# Reading a two-helix binder against a bacterial GatB/YqeY domain

## The target and its site

The target is a GatB/YqeY domain-containing protein from bacteria, a family related to part of the enzyme machinery that corrects mischarged transfer RNA. The chain shown may be only one domain of it.

Target sequence: MSLKSQLQSDLTEAMKARDEVKVATLRLLKAATMKFEVSGKEKVEATDDDVLKILKKEVKQRQDSIEQFEAGNRHDLAEIERKQLAVLEGYLPTQMNADELKAIVQAIITGTGTKSPSDMGKVMGLAMKKVAGQADGSMVREMVQKALTAL

The binder is a minibinder of 74 residues, built as two helices joined by a loop.

Starting binder sequence: GLTRLERILLRMGELKREIRALAAEAMRTARAAIGASRRRQERAGRKIGALKAEMRMLSGQVDVLKVDRYFLLQ

Co-folded model of the target and the binder:
Amino acid sequence: MSLKSQLQSDLTEAMKARDEVKVATLRLLKAATMKFEVSGKEKVEATDDDVLKILKKEVKQRQDSIEQFEAGNRHDLAEIERKQLAVLEGYLPTQMNADELKAIVQAIITGTGTKSPSDMGKVMGLAMKKVAGQADGSMVREMVQKALTAL
Amino acid sequence: GLTRLERILLRMGELKREIRALAAEAMRTARAAIGASRRRQERAGRKIGALKAEMRMLSGQVDVLKVDRYFLLQ
Repeated sequence: MSLKSQLQSDLTEAMKARDEVKVATLRLLKAATMKFEVSGKEKVEATDDDVLKILKKEVKQRQDSIEQFEAGNRHDLAEIERKQLAVLEGYLPTQMNADELKAIVQAIITGTGTKSPSDMGKVMGLAMKKVAGQADGSMVREMVQKALTAL
Repeated sequence: GLTRLERILLRMGELKREIRALAAEAMRTARAAIGASRRRQERAGRKIGALKAEMRMLSGQVDVLKVDRYFLLQ
């Protein structure tokens, strides 16, 4: 079953269950997917990879919005975003934990003989290739920066 | 009586005007003051960020309503 078909089935089940947060969240994701499908010269059908990319964009957007709402003391809107973020995160592939990421970054630093923060770009490129989408780019960057600063 | 779409569009218009006014205030404050106005500028920046995030939320809701309308009219 395609991810797009799974999301539609889940939306139907959420409507039956009257899970208002999940319904609202899945309708937003469906609208974003349809917008992608009609955005080019010809209408296309979103592949699983397309849907996953859209999902990751939606996750990132909500994380950023939560920070902005908290900084602006809009805790009411931050809470709405948090509930929707939790729904979206349930569809992401299993994400790499911090210990796994740290080990990868250290192995790259050791394997390349890296001795200086000036090698940030090299270490970052290799780390992103190694995690293969199982860790957020900003999380990888932060871990790489932290590891290089500790040298 | 306003529709849900009209209420959302009115709110978006309000946010755009408020963002513009705060941005203008922040710029004038930066020119006029050294040191003492930095905290005011930072508070304005935080409010602008939250208003822009609310605009993004409302834009998503508009997208959902446009999809609903599309299927209703088929």

The site lies mostly on target helices and falls into two stretches. One runs from R27 to K43 and mixes basic residues (R27, K30, K35) with greasy ones (L28, M34). The other runs from Q61 to E81 and includes F69, R74 and L77. All structures and outcomes here are computed, not measured, and any of them could be mistaken.

The starting design is the first parent sequence. The model can't place it on the target with confidence, so early contacts are unknown. Each variant below is compared with the parent sequence of the moment, which changes only when a variant is predicted to do better.

## Along the second helix

Q: How would E54R, V64W and D68W together change the binder's engagement with the target?

A: They are predicted to weaken it, so the parent sequence stays. All three positions are on the binder's second helix. Neither version is placed reliably, so no contact can be blamed. One possibility is charge: the variant gives up two acidic side chains, and the target's site is rich in lysine and arginine.

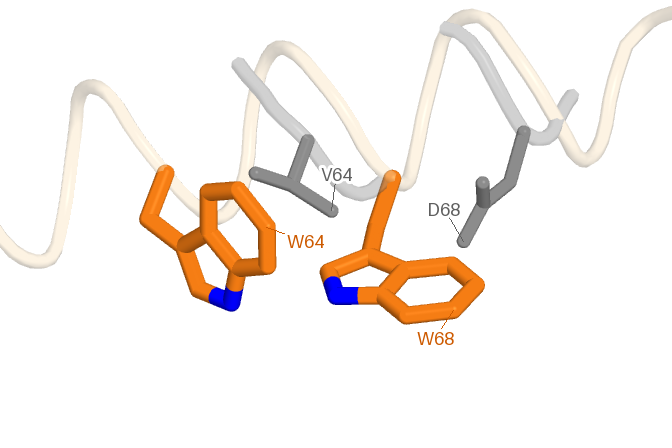
Close-up of V64W and D68W, with the old side chains in gray and the new ones in orange; no target residue is close enough to be drawn. Only one of the repeated predictions is pictured each time, with dashes for its possible hydrogen bonds; some don't hold up in repeat predictions, and the text doesn't count them.

Q: Does predicted binding rise after A53I, R56K and D63T, all on the second helix?

A: No, it falls, and the parent sequence is kept. A53I adds bulk, R56K keeps a positive charge, and D63T removes a negative one. The model again lacks a trustworthy placement before or after, so the contacts can't say which substitution does the harm. The lost acid at 63 is a reasonable suspect, but only that.

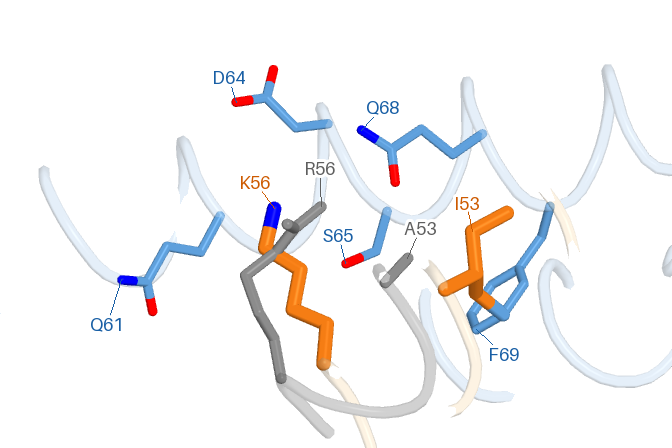
Close-up of A53I and R56K, with target residues Q61, D64, S65, Q68 and F69.

Q: Would the M57R variant be a stronger or a weaker candidate for binding the target?

A: Neither; the two are predicted to be equivalent, and the parent sequence keeps its methionine. The substitution trades a flexible, greasy side chain for a long, positively charged one in the middle of the second helix. With no dependable pose for either version, the contacts don't explain why so large a change in character costs nothing.

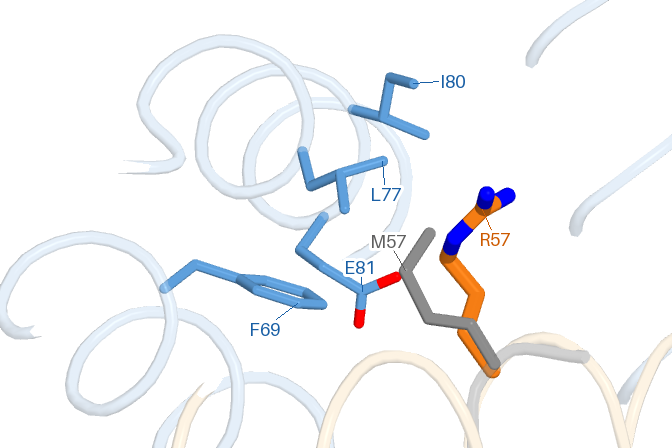
Close-up of M57R, with target residues F69, L77, I80 and E81.

Q: Does combining R46K, A53F and M57E compromise recognition of the target?

A: Yes, the model expects recognition to suffer, and none of the three is carried forward. R46K is mild, since both side chains are positive. A53F puts a large aromatic ring where there was a single methyl group, and M57E swaps a greasy side chain for an acidic one. These two are the bigger changes, but the binder's placement is uncertain throughout and the variant doesn't separate them.

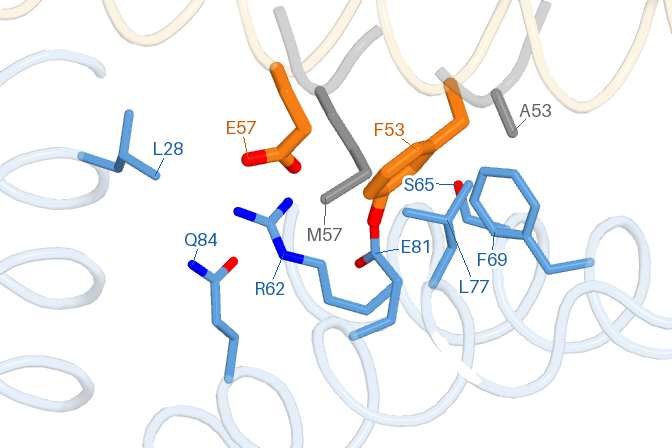
Close-up of A53F and M57E, with target residues L28, R62, S65, F69, L77, E81 and Q84.

Q: Stronger binder, weaker binder or no change: where does R46L belong?

A: No change, by prediction, and the parent sequence keeps R46. The substitution removes a positive charge near the start of the second helix and leaves a greasy side chain of moderate size. The pose is still unsettled, but the result suggests that the charge at 46 isn't essential.

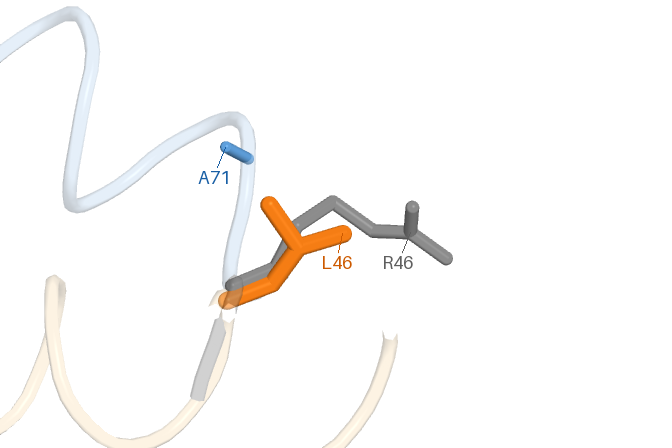
Close-up of R46L, with target residue A71.

Q: How would F71E change the binder's engagement with the target?

A: It is predicted to strengthen engagement, and E71 joins the parent sequence. Position 71 is near the end of the second helix. The phenylalanine had no reliable contact to describe, whereas the glutamate is modelled in a salt bridge with the target's K30. Opposite charges meeting here probably account for the gain, and as the only substitution made, F71E can take the credit.

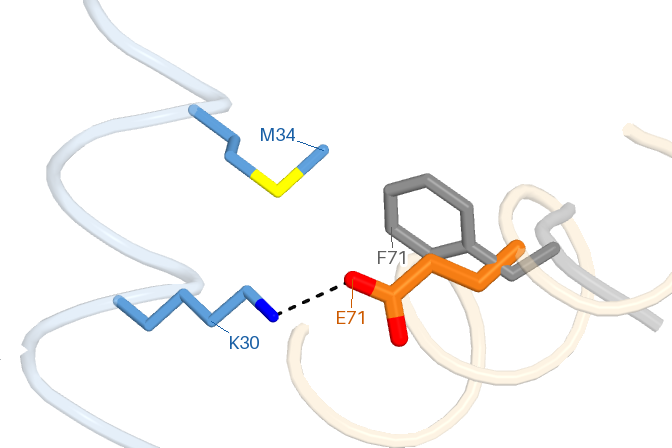
Close-up of F71E, with target residues K30 and M34.

## The first helix, the loop and the end of the second helix

Q: Does predicted binding rise after E25L, on the first helix?

A: No, it stays flat, and the parent sequence keeps E25. Neither the glutamate nor the leucine has a lasting contact with the target. That fits a position facing away from the interface, where a change of charge and greasiness has little to act on.

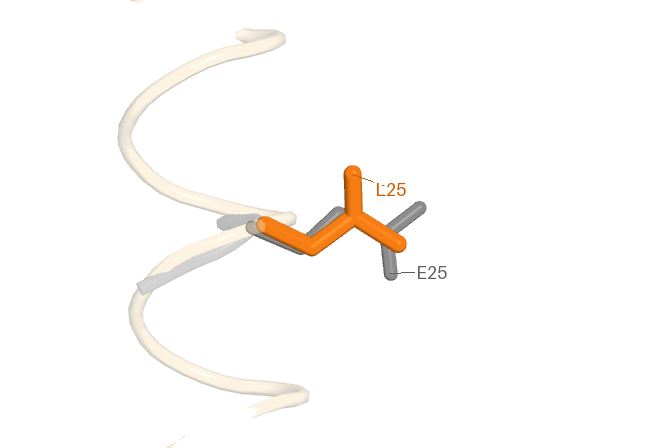
Close-up of E25L, with the old binder laid onto the new pose; no target residue is close enough to be drawn.

Q: Would a variant with V67R, D68G and E71V be a stronger or a weaker candidate?

A: Much weaker, according to the model, and the parent sequence stands. In the parent, V67 rests against the target's A31 and M34, D68 forms a salt bridge with R27, and E71 pairs with K30. In the variant the confident placement is gone. The likely reason is charge: two acids that face basic target residues disappear, and a new arginine arrives in the same neighborhood. The three effects can't be told apart.

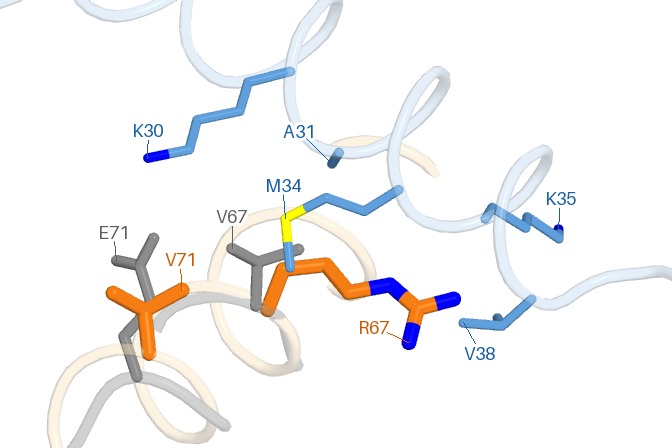
Close-up of V67R and E71V, with target residues K30, A31, M34, K35 and V38.

Q: Does the combination of L9Q, I34T and R69M compromise recognition of the target?

A: No, recognition is predicted to improve by a large margin, and all three enter the parent sequence. L9 is on the first helix, I34 in the loop and R69 on the second helix. None of them touches the target consistently, before or after. The one new contact brings the binder's R4 near the target's R27, two positive charges that should repel, so it doesn't explain the gain. The cause remains open, and the credit belongs to the set.

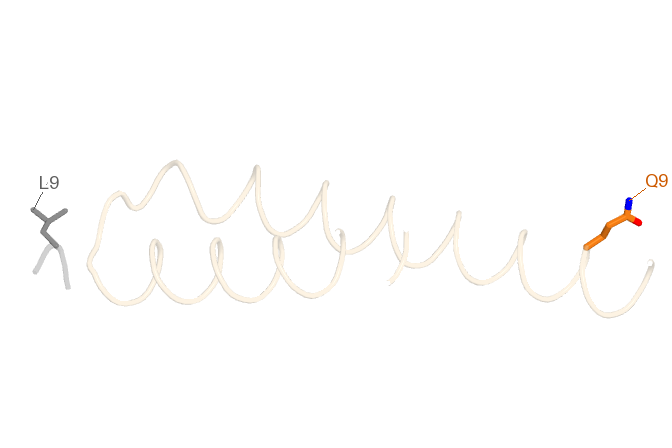
Close-up of L9Q, with the old binder laid onto the new pose; no target residue is close enough to be drawn.

## The middle of the second helix

Q: Stronger, weaker or unchanged: how does the variant with R46I, A53P and D63N sort?

A: Weaker, by prediction, so the parent sequence is unchanged. I46 still sits against the target's A71, as R46 did. P53 keeps the contacts A53 makes with S65 and F69 and adds Q68. The clearest loss is at 63, where the aspartate's salt bridge with K35 gives way to an asparagine that only grazes A31 and K35. Losing that charge pair may be what hurts, although proline is also a poor fit inside a helix.

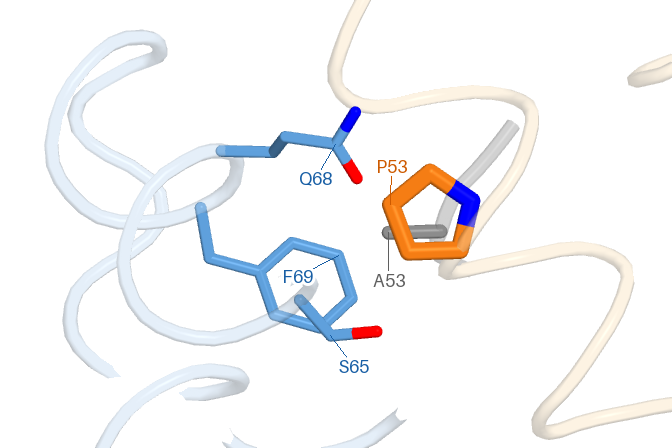
Close-up of A53P, with target residues S65, Q68 and F69.

Q: How would A53F, E54M and V67A together change the binder's engagement with the target?

A: They are predicted to weaken it severely, and the parent sequence is retained. There, the small A53 lies against S65 and F69, E54 contacts F69 and L77 while pairing with R74, and V67 covers A31 and M34. The variant has no reliable placement. An oversized ring at 53, a missing charge at 54 and a smaller side chain at 67 could each contribute, and nothing here isolates one.

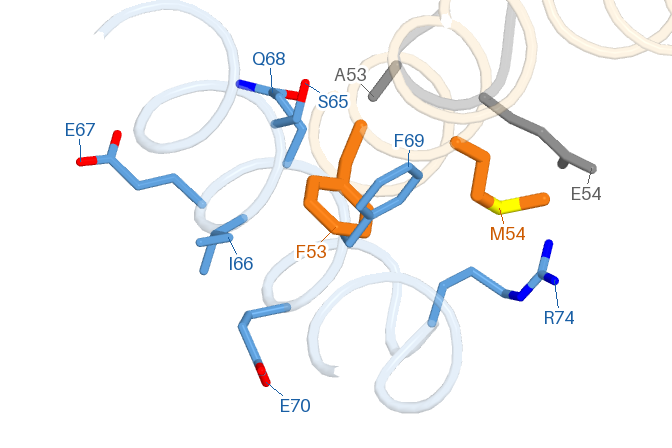
Close-up of A53F and E54M, with the variant laid onto the parent's pose and target residues S65, I66, E67, Q68, F69, E70 and R74.

Q: Does predicted binding rise after G49V, E54M and E71R?

A: No, it falls steeply, and the parent sequence holds. G49 has only a light contact with the target's Q68, but E54 and E71 form salt bridges with R74 and K30. The variant removes the first acid and reverses the charge of the second, and the model no longer places the binder with confidence. Losing both charge pairs is the likeliest explanation, though G49V may add to the damage.

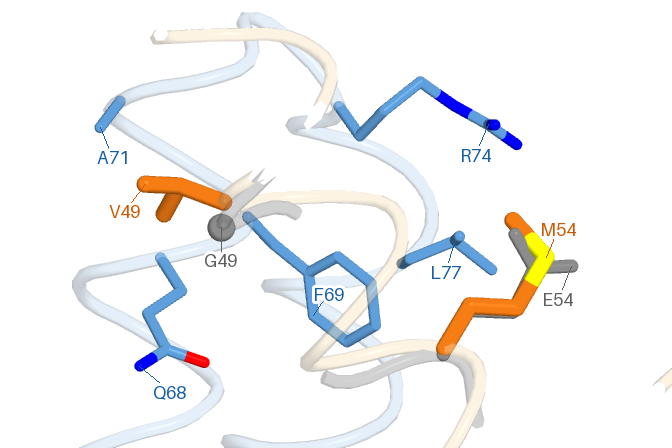
Close-up of G49V and E54M, with target residues Q68, F69, A71, R74 and L77.

Q: Would a variant with A53L, R56M and Y70I be a stronger or a weaker candidate?

A: Far weaker, the model suggests, and the parent sequence goes on as before. L53 gains a contact with Q68 and keeps S65 and F69. M56 grazes only Q61 of the target, where R56 also brushed S65 and Q68. Y70 rests against M34, but I70 has no stable contact. The binder's A50 and E54 also lose their hold on F69. Less greasy contact around M34 and F69 plausibly explains the drop, without singling out one substitution.

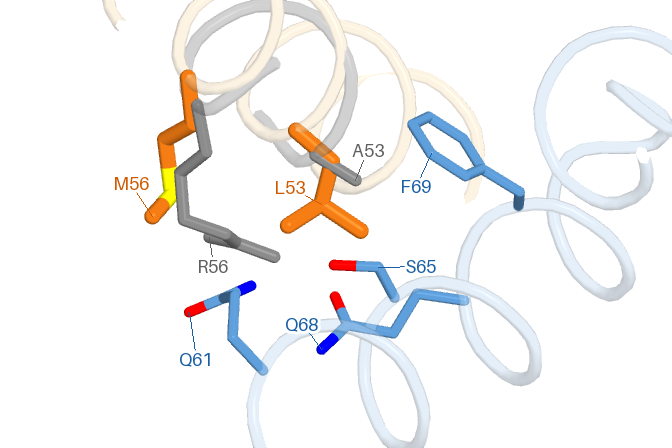
Close-up of A53L and R56M, with target residues Q61, S65, Q68 and F69.

## Both helices in turn

Q: Does R4E, near the start of the first helix, compromise recognition of the target?

A: No, recognition is predicted to be unaffected, and R4 stays in the parent sequence. The arginine lies uncomfortably near the target's R27, and the glutamate has no lasting contact at all. Removing the repulsion brings no visible benefit, so this contact is probably too loose to matter much.

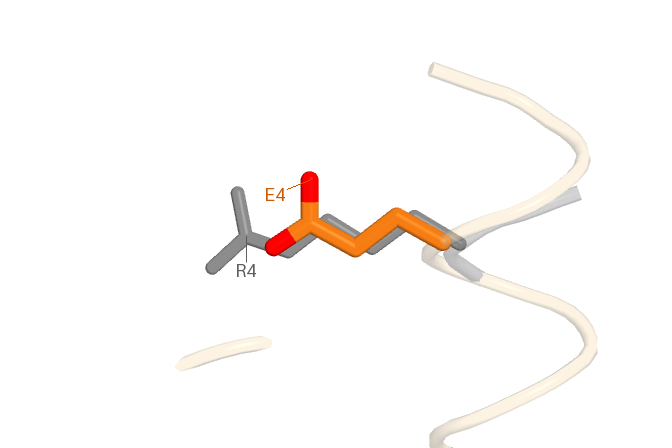
Close-up of R4E; no target residue is close enough to be drawn.

Q: Stronger, weaker or unchanged: where does the variant with A50G, V64A and E71D fall?

A: Much weaker, by prediction, and the parent sequence survives intact. A64 still meets R27 and L28, and D71 still pairs with K30. G50, however, only skims Q68 and F69, where A50 sat firmly against F69. Elsewhere, R46 loses A71, while V67 gains a contact with K30 and D68 one with R27. All three side chains become smaller, which may loosen the fit, but the surviving contacts don't fully explain so large a drop.

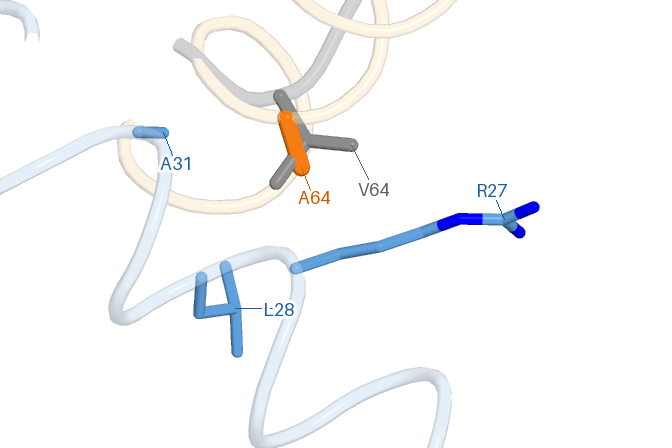
Close-up of V64A, with target residues R27, L28 and A31.

Q: How would A32E change the binder's engagement with the target?

A: It is predicted to leave engagement unchanged, and the parent sequence keeps A32. This position, late in the first helix, has no lasting contact with the target as alanine or as glutamate. The approach of R4 to R27 disappears, again with no effect on the prediction. A residue away from the interface would be expected to behave this way.

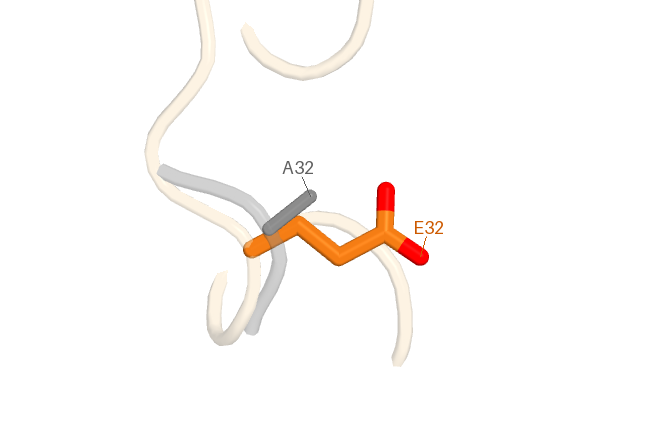
Close-up of A32E; no target residue is close enough to be drawn.

Q: Does predicted binding rise after T3A, E25L and L72A?

A: Yes, it rises, and all three are carried into the parent sequence. T3 and E25 are on the first helix and L72 is near the end of the second. None has a lasting target contact in either form. The clash of charge between R4 and R27 goes away, but R4E and A32E also remove it without any gain. E25L alone made no difference in an earlier parent. The contacts leave this improvement unexplained.

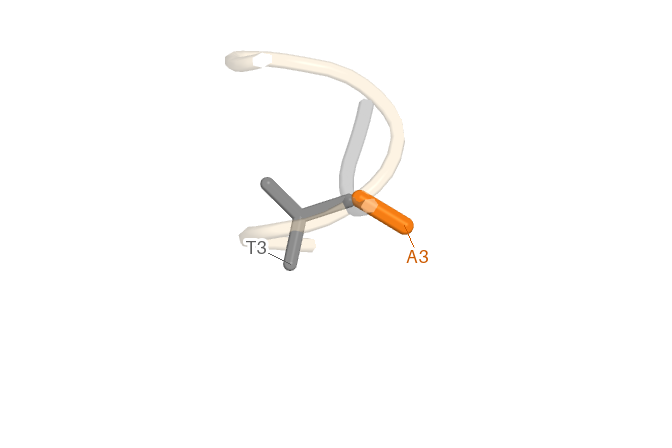
Close-up of T3A; no target residue is close enough to be drawn.

Q: Would a variant with A50M, E54D and G60W be a stronger or a weaker candidate?

A: Far weaker, as modelled, and the parent sequence is kept. There, A50 sits against F69, E54 contacts F69 and L77 and pairs with R74, and G60 lightly meets L28. The variant loses its confident placement. Crowding is the probable cause, since methionine and tryptophan are much larger than the alanine and glycine they replace. E54D keeps the charge on a shorter side chain, and its share is unknown.

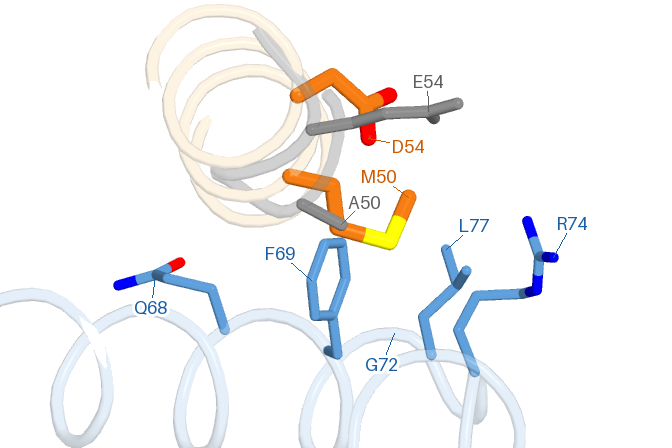
Close-up of A50M and E54D, with target residues Q68, F69, G72, R74 and L77.

The best design overall is therefore the parent sequence that carries T3A, L9Q, E25L, I34T, R69M, F71E and L72A. It is predicted to be far better than the starting design, and its modelled interface is confident.

Best binder sequence: GLARLERIQLRMGELKREIRALAALAMRTARAATGASRRRQERAGRKIGALKAEMRMLSGQVDVLKVDMYEALQ

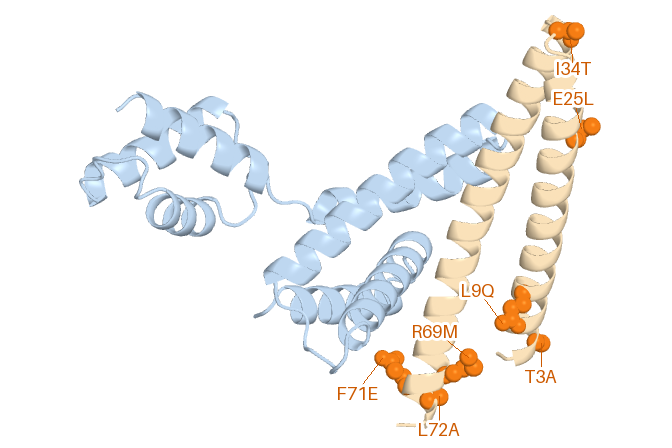
The whole complex, with the target in pale blue, the binder in pale orange and the side chains that differ from the start as orange spheres.

## What this target wants from a binder

The predictions favor a second helix that does nearly all the work, with acidic side chains set against the target's basic ones. In the best design, E54 pairs with R74, D63 with K35, D68 with R27 and E71 with K30. The evidence is cleanest at 71, where F71E helps on its own. Every variant that changes 54, 63 or 68 is predicted to do worse, but always alongside other substitutions.

Between these charges, the helix favors modest, greasy contacts. A50 and A53 sit against F69, and variants with larger residues at either position, or glycine at 50, all lose ground. V64 meets R27 and L28, V67 covers A31 and M34, and Y70 also rests on M34. Changes at these positions appear only in losing combinations, so keeping them is the cautious choice. M57 reaches F69, L77 and E81, yet M57R was neutral before the pose was settled, so its importance is uncertain.

Some positions look tolerant. R46L, R4E, A32E and E25L are each neutral alone. Two sets of substitutions away from the interface bring gains that the contacts don't explain, so such positions deserve testing too.

The predictions advise against removing or reversing the acids on the second helix, and against crowding its small residues near F69. More positive charge facing R27, K30, K35 or R74 also looks unwise. The binder's R11 already lies near R74, and no variant here tests a replacement.